The target is UPF0235 protein IB286_00140 from Gammaproteobacteria.

Target sequence: MSPYYRWQGEELQLFVHCQPGASKEEFAGQHGDRLKIRLRAAATEGQANKALISFLAKQFKVGKAEIELSSGAQSRQKTLKIKQPNRLPEELEITAP

Starting minibinder sequence: DPERTPFEAALKSPELRARLAAAGFRVIVRFKDGFYEIWLYDREEGRSVPVFRARRDGAPDAEAVRSLRELLRRGAGTPAEREALRDLLRAQ

Computed backbone of the complex, before any changes:
């Protein structure tokens, strides 16, 4: 239903819009067709990407190695792939695959 | 949590989750609008089935129980694997 995710087998694709420089890290609803995520991340794009992967790993209960940033490394609009999520966060309207 | 059912508590057991994984099932947990949902991803069938849905103080609904029993009926794996699914059902 929600436009910001798609399942391919057990792999979850997320289409996100990142908002760095926030006071805390959280899901912040839908921004267009993307999931808005606030990050405390530092000034560099590498640190922002690292923070995003760490946040998602905690939320979906997977290791960081199970998360791939597949596009948008230097953009606020990013696509990630999460292998075999063990938890689907309450804030997200994601149905099981 | 004294308001959680034995079924819900059993599904949080790492041992039971490991036995389900050995039988080809992966446990996926979802929280939604005060509901606690448990889905089993059946790797053999390539899809998830709901096996538990309850409010904070409610019992699993009949659909979840039927789904779990159907998995037991179809899952003819090892005796240990079938016992793990039966333990999950008994936690009702």
């Amino acid at each position: 239903m929600s436009p910001y995710y798609r399942w391919q087998g057990e792999e979850l694709q997320l289409f996100v819009h990142c908002q760095p420089g926030a006071s805390k890290e959280e899901f912040a609803g839908q921004h267009g067709d993307r999931l808005k995520i606030r990050l405390r991340a530092a000034a560099t794009e590498g640190q922002a990407n690292k923070a995003l992967i760490s946040f998602l790993a905690k939320q979906f209960k997977v290791g960081k190695a199970e998360i791939e940033l597949s596009s948008g490394a230097q953009s606020r609009q990013k696509t990630l792939k999460i292998k075999q999520p063990n938890r689907l966060p309450e804030e997200l309207e994601i149905t099981a695959p | 949590d004294p308001e959680r059912t034995p079924f819900e508590a059993a599904l949080k057991s790492p041992e039971l989750r490991a036995r389900l994984a050995a039988a080809g099932f992966r446990v996926i947990v979802r929280f939604k609008d005060g509901f606690y949902e448990i889905w089993l991803y059946d790797r053999e069938e390539g899809r998830s089935v709901p096996v538990f849905r309850a409010r904070r103080d409610g019992a699993p609904d009949a659909e979840a129980v039927r789904s779990l029993r159907e998995l037991l009926r179809r899952g003819a794996g090892t005796p240990a694997e079938r016992e793990a699914l039966r333990d999950l059902l008994r936690a009702q």

All structures and effects on binding described here are computed predictions, not laboratory measurements.

The first step applies S48P/L68V to the binder's third strand and third helix. The starting design has no reliable placement on the target, so no contacts can be assigned to Ser48 or Leu68. In sum, the prediction is a setback, and the start remains the working design. The variant cannot be placed either. Proline removes a backbone hydrogen-bond donor and may disturb the strand, although neither edit is tested alone.

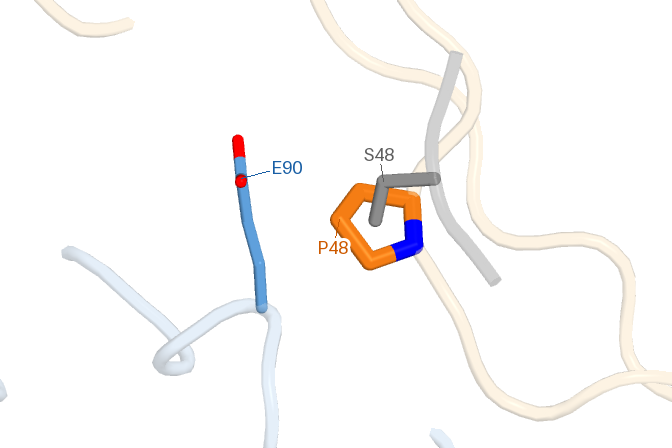
S48P near target Glu90, with the old binder overlaid on the new pose (old side chain gray, new orange, target residues blue). Throughout, dashed lines are the polar contacts of just the one model drawn; the discussion ignores those that don't recur across predictions.

Step 2 makes K12Y in the first helix, where Lys12 likewise has no assignable partner. Were the binder to adopt it, the expected result would be a large improvement in binding, and the edit is kept. The complex now takes a defined arrangement, with Tyr12 against target Lys61 and Asn86. The edit plausibly removes a positive charge beside Lys61 while supplying a ring for its aliphatic stem to rest on.

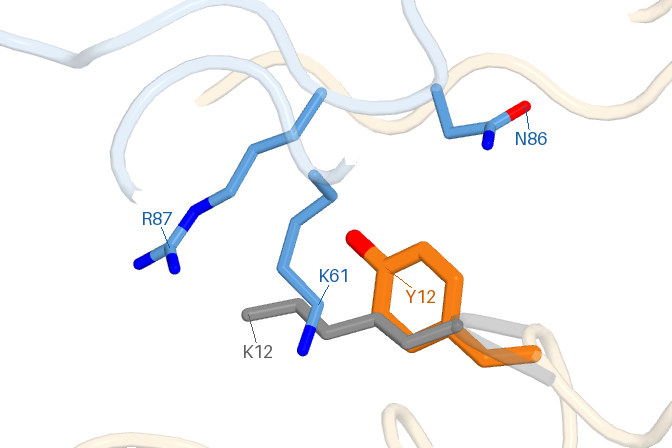
K12Y with target Lys61, Asn86 and Arg87, the old binder overlaid on the new pose.

Step 3 introduces V27L/F31E in the first strand. Val27 grazes target Asn86, while Phe31 lies against target Arg87 and Glu90 and shares a backbone hydrogen bond with Leu88. The variant is predicted to engage the target more strongly than the working design and replaces it. Glu31 preserves those contacts and adds a salt bridge to Arg87, whereas Leu27 stays marginal. Binder Asp1 loses its own bridge to Arg87, Tyr12 now reaches that arginine, and the Asp33 backbone bonds to target Glu90. The new charge pair may explain the gain, but the edits are not separated.

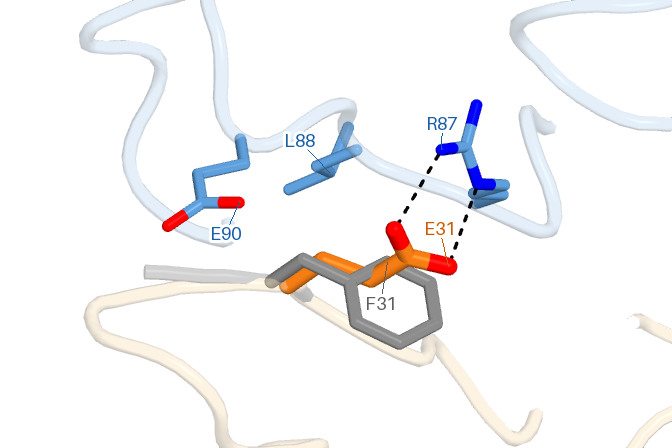
F31E with target Arg87, Leu88 and Glu90.

Step 4, R26K, alters a loop arginine that forms a salt bridge with target Glu10, leans on Gln84 and bonds to the backbone of Gln84 and Pro85. The modelled interface is likely about as good as that of the working design, which is retained. Lys26 keeps the Gln84 contacts and trades the others for a hydrogen bond to target Asn86, suggesting that this bridge to Glu10 is dispensable.

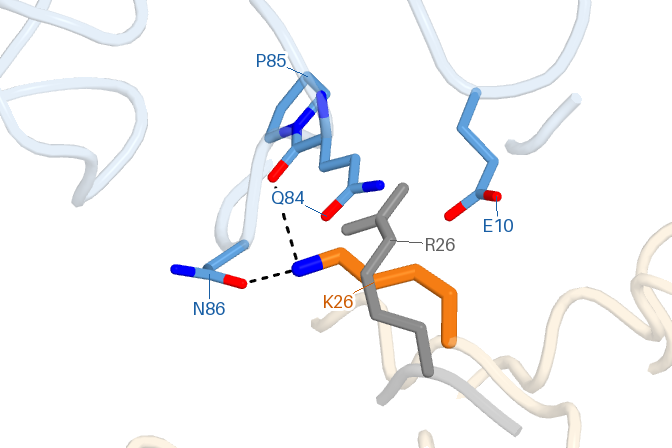
R26K with target Glu10, Gln84, Pro85 and Asn86.

Step 5 combines Y12F/L27M/I28Y. On the target, Tyr12 contacts Lys61 and Arg87, Leu27 brushes Asn86, and first-strand Ile28 sits against Leu88 and Pro97. The computed verdict is a setback, and the edits are dropped. Phe12 loses Arg87, Met27 remains peripheral, and Tyr28 adds Asn86 to the existing packing. The missing hydroxyl at position 12 or the extra bulk at 28 could be responsible.

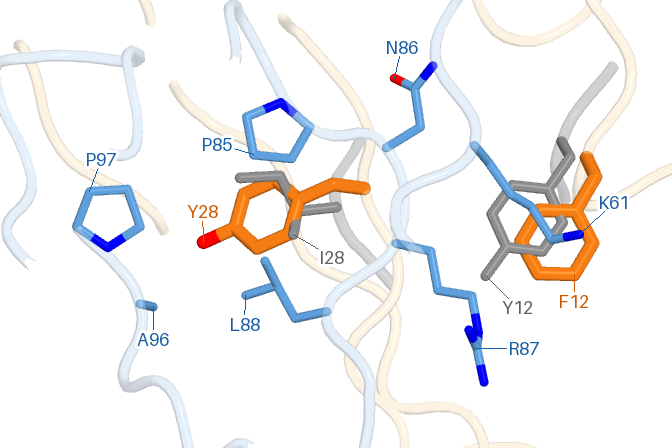
I28Y and Y12F with target Lys61, Pro85 through Leu88, Ala96 and Pro97.

Step 6 tests R17I/L27E. Both Arg17, in the second helix, and Leu27 make only glancing contact with target Asn86. Taking on this pair would bring a large predicted loss of binding, so the working design stands. The variant has no dependable bound arrangement. The slight original contacts do not explain this, though a charge at position 27 might destabilize the binder's own fold.

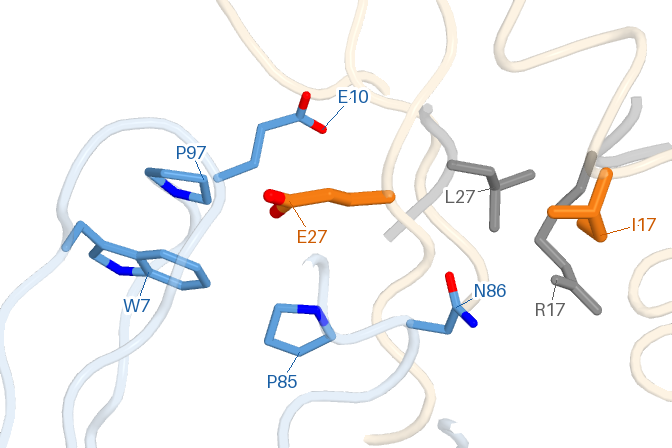
L27E and R17I overlaid on the earlier pose, with target Trp7, Glu10, Pro85, Asn86 and Pro97.

Step 7 makes R17T/R43M. Arg17 skims target Asn86, and loop residue Arg43 lies along target Glu10 in a salt bridge. This variant is expected to bind less strongly than the working design and is set aside. Thr17 has no persistent contact, and Met43 scarcely reaches Glu10. Loss of the charge pair is a reasonable explanation, with a possible contribution from position 17.

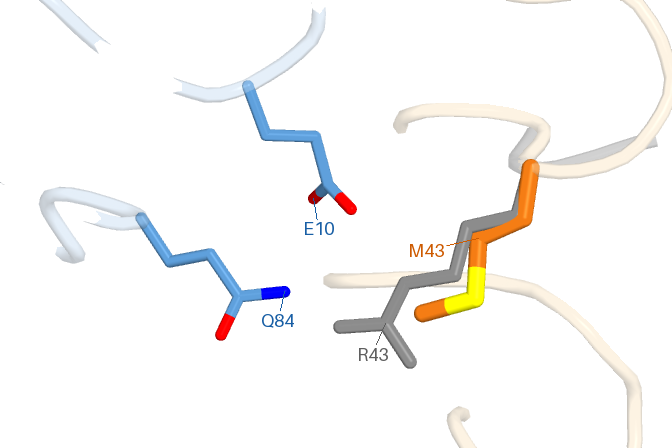
R43M with target Glu10 and Gln84.

Step 8 applies L27H alone, replacing the leucine that just meets target Asn86. The predicted interface is likely on a par with that of the working design, and leucine stays. His27 makes a backbone hydrogen bond to Asn86. Such a bond needs no particular side chain, which may be why the exchange matters little.

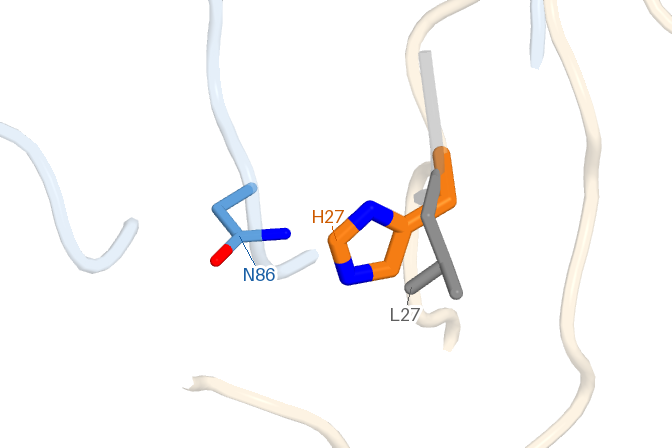
L27H with target Asn86.

Step 9 introduces E8L/R43E/R56T. First-helix Glu8 lightly touches target Lys61, while the loop residues Arg43 and Arg56 form salt bridges with target Glu10 and Glu90, respectively. Overall, the prediction is a large setback, and nothing is carried forward. Leu8 and Thr56 make no lasting contact. Glu43 now faces Glu10, and binder Glu31 sits close to Glu90. Lost bridges and like-charge repulsion probably outweigh new hydrogen bonds from binder Arg17 and Arg26 to target Asn86.

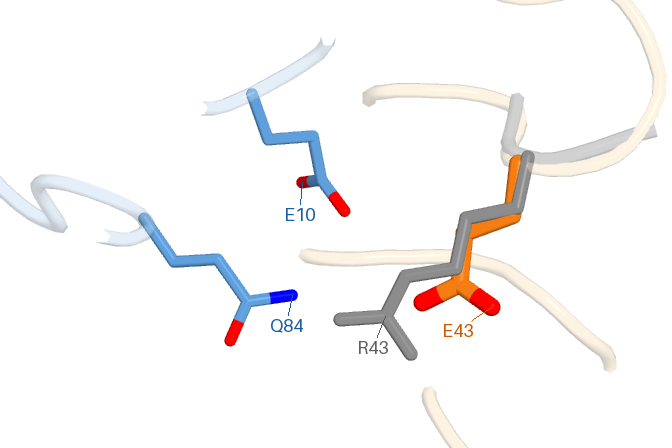
R43E with target Glu10 and Gln84.

Step 10 applies R26P/R30L/R47Q. On the target, Arg26 engages Glu10, Gln84 and Pro85, first-strand Arg30 rests on Leu88 and bonds to the Ile94 backbone, and third-strand Arg47 grazes Pro97. With these edits, modelled binding would improve, and the variant becomes the working design. Pro26 and Leu30 keep only the packing against Gln84 and Leu88, and Gln47 remains marginal. Elsewhere, binder Arg17 gains a salt bridge to target Glu66 and a bond to the Gln84 backbone, and binder Tyr41 meets target Gly9. The benefit may come from this resettling, but no single edit can be credited.

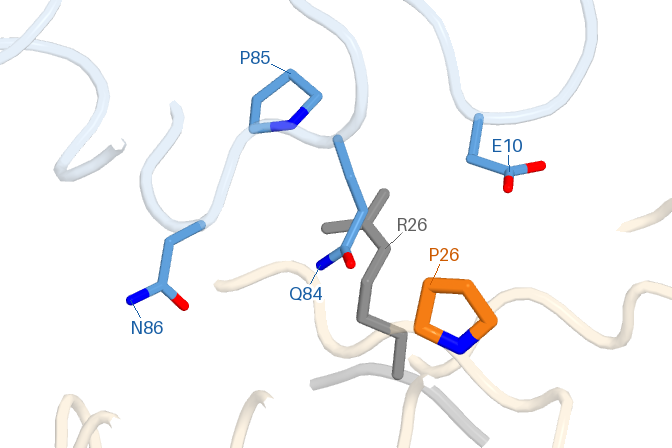
R26P with target Glu10, Gln84, Pro85 and Asn86.

Step 11 tests R17Q/L27Q/E31R. Arg17 now contacts target Glu66, Gln84 and Asn86, Leu27 skirts Gln84 through Asn86, and Glu31 pairs with Arg87 and the Leu88 backbone. The variant is computed to engage the target far less strongly than the working design and is discarded. It cannot be positioned with confidence. Gln17 cannot form a salt bridge, and Arg31 would confront Arg87 with a like charge, so poor charge matching is a likely cause.

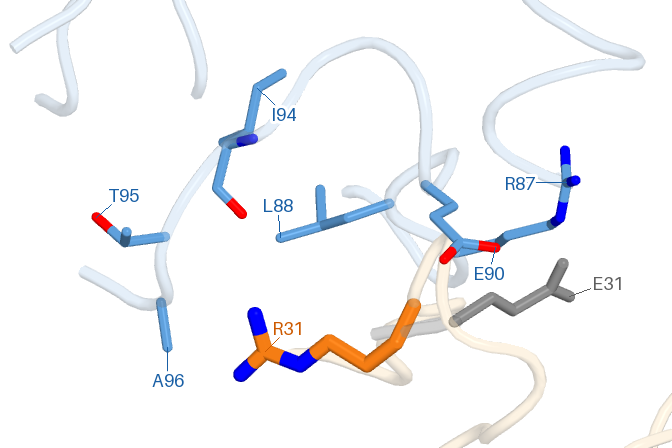
E31R overlaid on the earlier pose, with target Arg87, Leu88, Glu90 and Ile94 through Ala96.

Step 12 makes the loop edits P26Y/R56K, where Pro26 rests on target Gln84 and Arg56 bridges to target Glu90. The predicted interface is likely worse than that of the working design, which is kept. Tyr26 spreads over target Glu10, Gln84 and Pro85 and bonds to the Pro85 backbone, and Lys56 still pairs with Glu90. Binder Arg17, however, loses its bridge to target Glu66, perhaps because the larger ring shifts the neighbouring contacts.

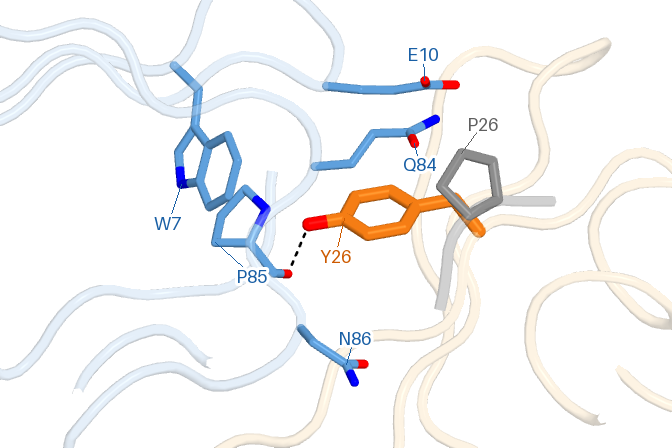
P26Y with target Trp7, Glu10, Gln84, Pro85 and Asn86.

Step 13, R56Y, changes only the arginine paired with target Glu90. The predicted outcome is a large setback, and Arg56 stays. No trustworthy complex emerges. Tyrosine cannot supply the positive charge, and its rigid ring may also fit this loop poorly.

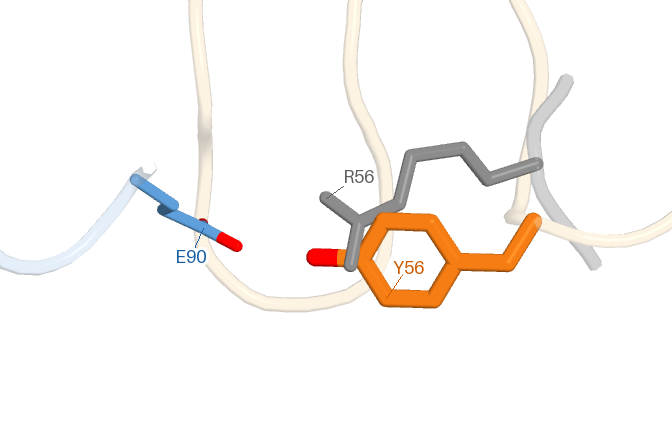
R56Y overlaid on the earlier pose, with target Glu90.

Step 14 introduces I28M/L30I in the first strand, where both original residues press against target Leu88 and Ile28 also meets Pro97. Were the binder to carry these edits, a large loss of binding would be expected, so they are not adopted. Ile30 still contacts Leu88, but Met28 keeps only Pro97. The backbone bonds from binder Glu31 to Leu88 and binder Ser48 to Pro97 disappear, as does the Arg17 bridge to target Glu66. Side-chain shape here seems to set the alignment of the wider interface.

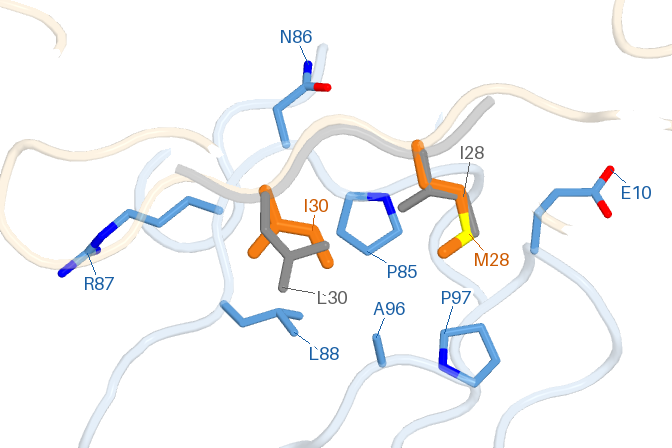
I28M/L30I with target Glu10, Pro85 through Leu88, Ala96 and Pro97, the old binder overlaid on the new pose.

Step 15 combines Y12F/P26R/Q47R. On the target, Tyr12 lies against Lys61 and Arg87, Pro26 meets Gln84, and Gln47 brushes Pro97. The variant is predicted to bind less strongly than the working design and is not retained. Phe12 keeps its partners and adds target Asn86, Arg26 makes polar contacts with Glu10 and Gln84 through Asn86, and Arg47 stays peripheral. Yet binder Arg17 loses its bonds to target Glu66 and Gln84, and binder Tyr41 leaves Gly9. As in step 12, a large residue at position 26 may gain contacts at the expense of Arg17.

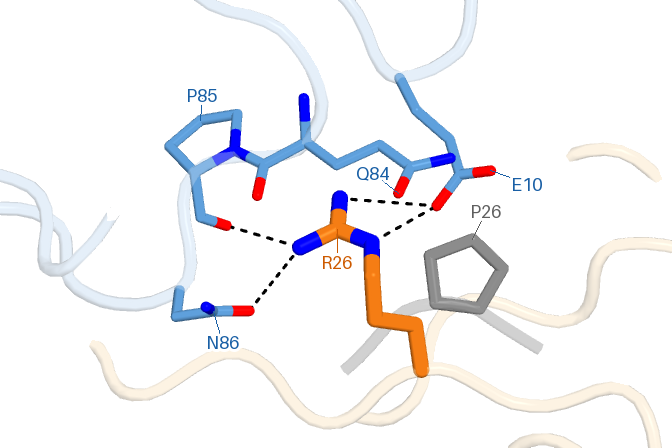
P26R with target Glu10, Gln84, Pro85 and Asn86.

Step 16 applies R56A to the loop arginine that bridges to target Glu90. The computed interface is likely worse than that of the working design, which stays unchanged. Ala56 has no stable contact, and binder Glu31 loses its backbone bond to target Leu88. The salt bridge may therefore help hold the adjacent strand pairing in place.

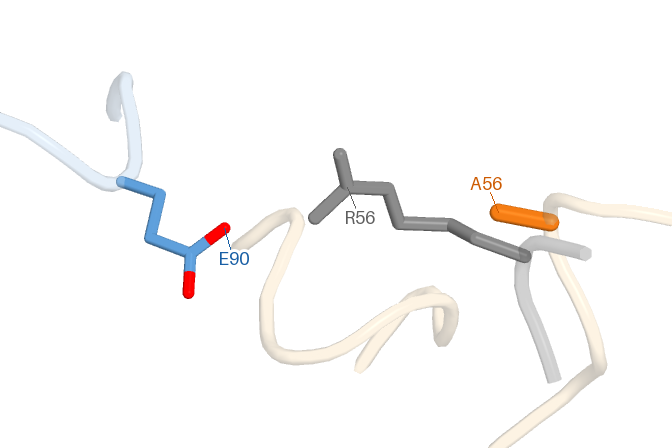
R56A with target Glu90.

The best design overall is that of step 10, carrying K12Y/R26P/V27L/R30L/F31E/R47Q. Its interface is modelled with confidence, and its predicted binding is far better than that of the start.

Final sequence: DPERTPFEAALYSPELRARLAAAGFPLIVLEKDGFYEIWLYDREEGQSVPVFRARRDGAPDAEAVRSLRELLRRGAGTPAEREALRDLLRAQ

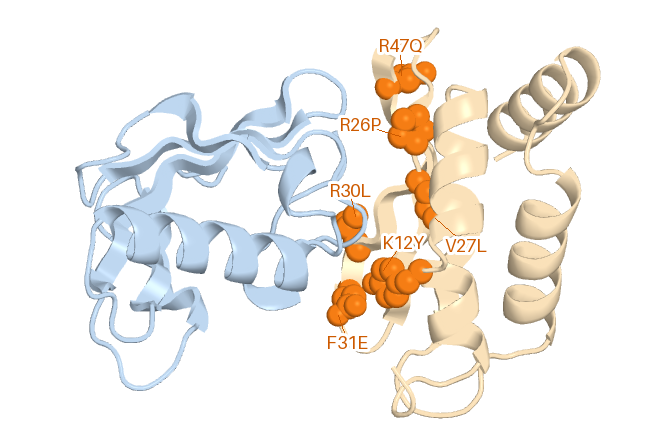
The final complex, with the target pale blue, the binder pale orange and side chains that differ from the start as orange spheres.

The predictions favor a binder whose first strand pairs with the target backbone, through Val29 and Glu31, at Asn86 and Leu88, while binder Ser48 bonds to target Pro97. Aliphatic Ile28 and Leu30 cover target Leu88, and aromatic Trp39 and Tyr41 meet target Ala96 and Pro97. Tyrosine at binder position 12, against target Lys61 and Arg87, gives the clearest gain from a single edit. Around this core, complementary charges are preferred: glutamate at 31 for target Arg87, and arginines at 17, 43 and 56 for target Glu66, Glu10 and Glu90, respectively. Of these, only Arg56 is tested in isolation. A compact proline at 26 accompanies the best arrangement, and position 27 accepts leucine or histidine.

The predictions disfavor lysine at 12 and removal of the charge at 56. On the evidence of combined edits, they also disfavor like charges facing target Glu10 or Arg87, reshaping the hydrophobic pair at 28 and 30, and bulky residues at 26 where these cost Arg17 its salt bridge.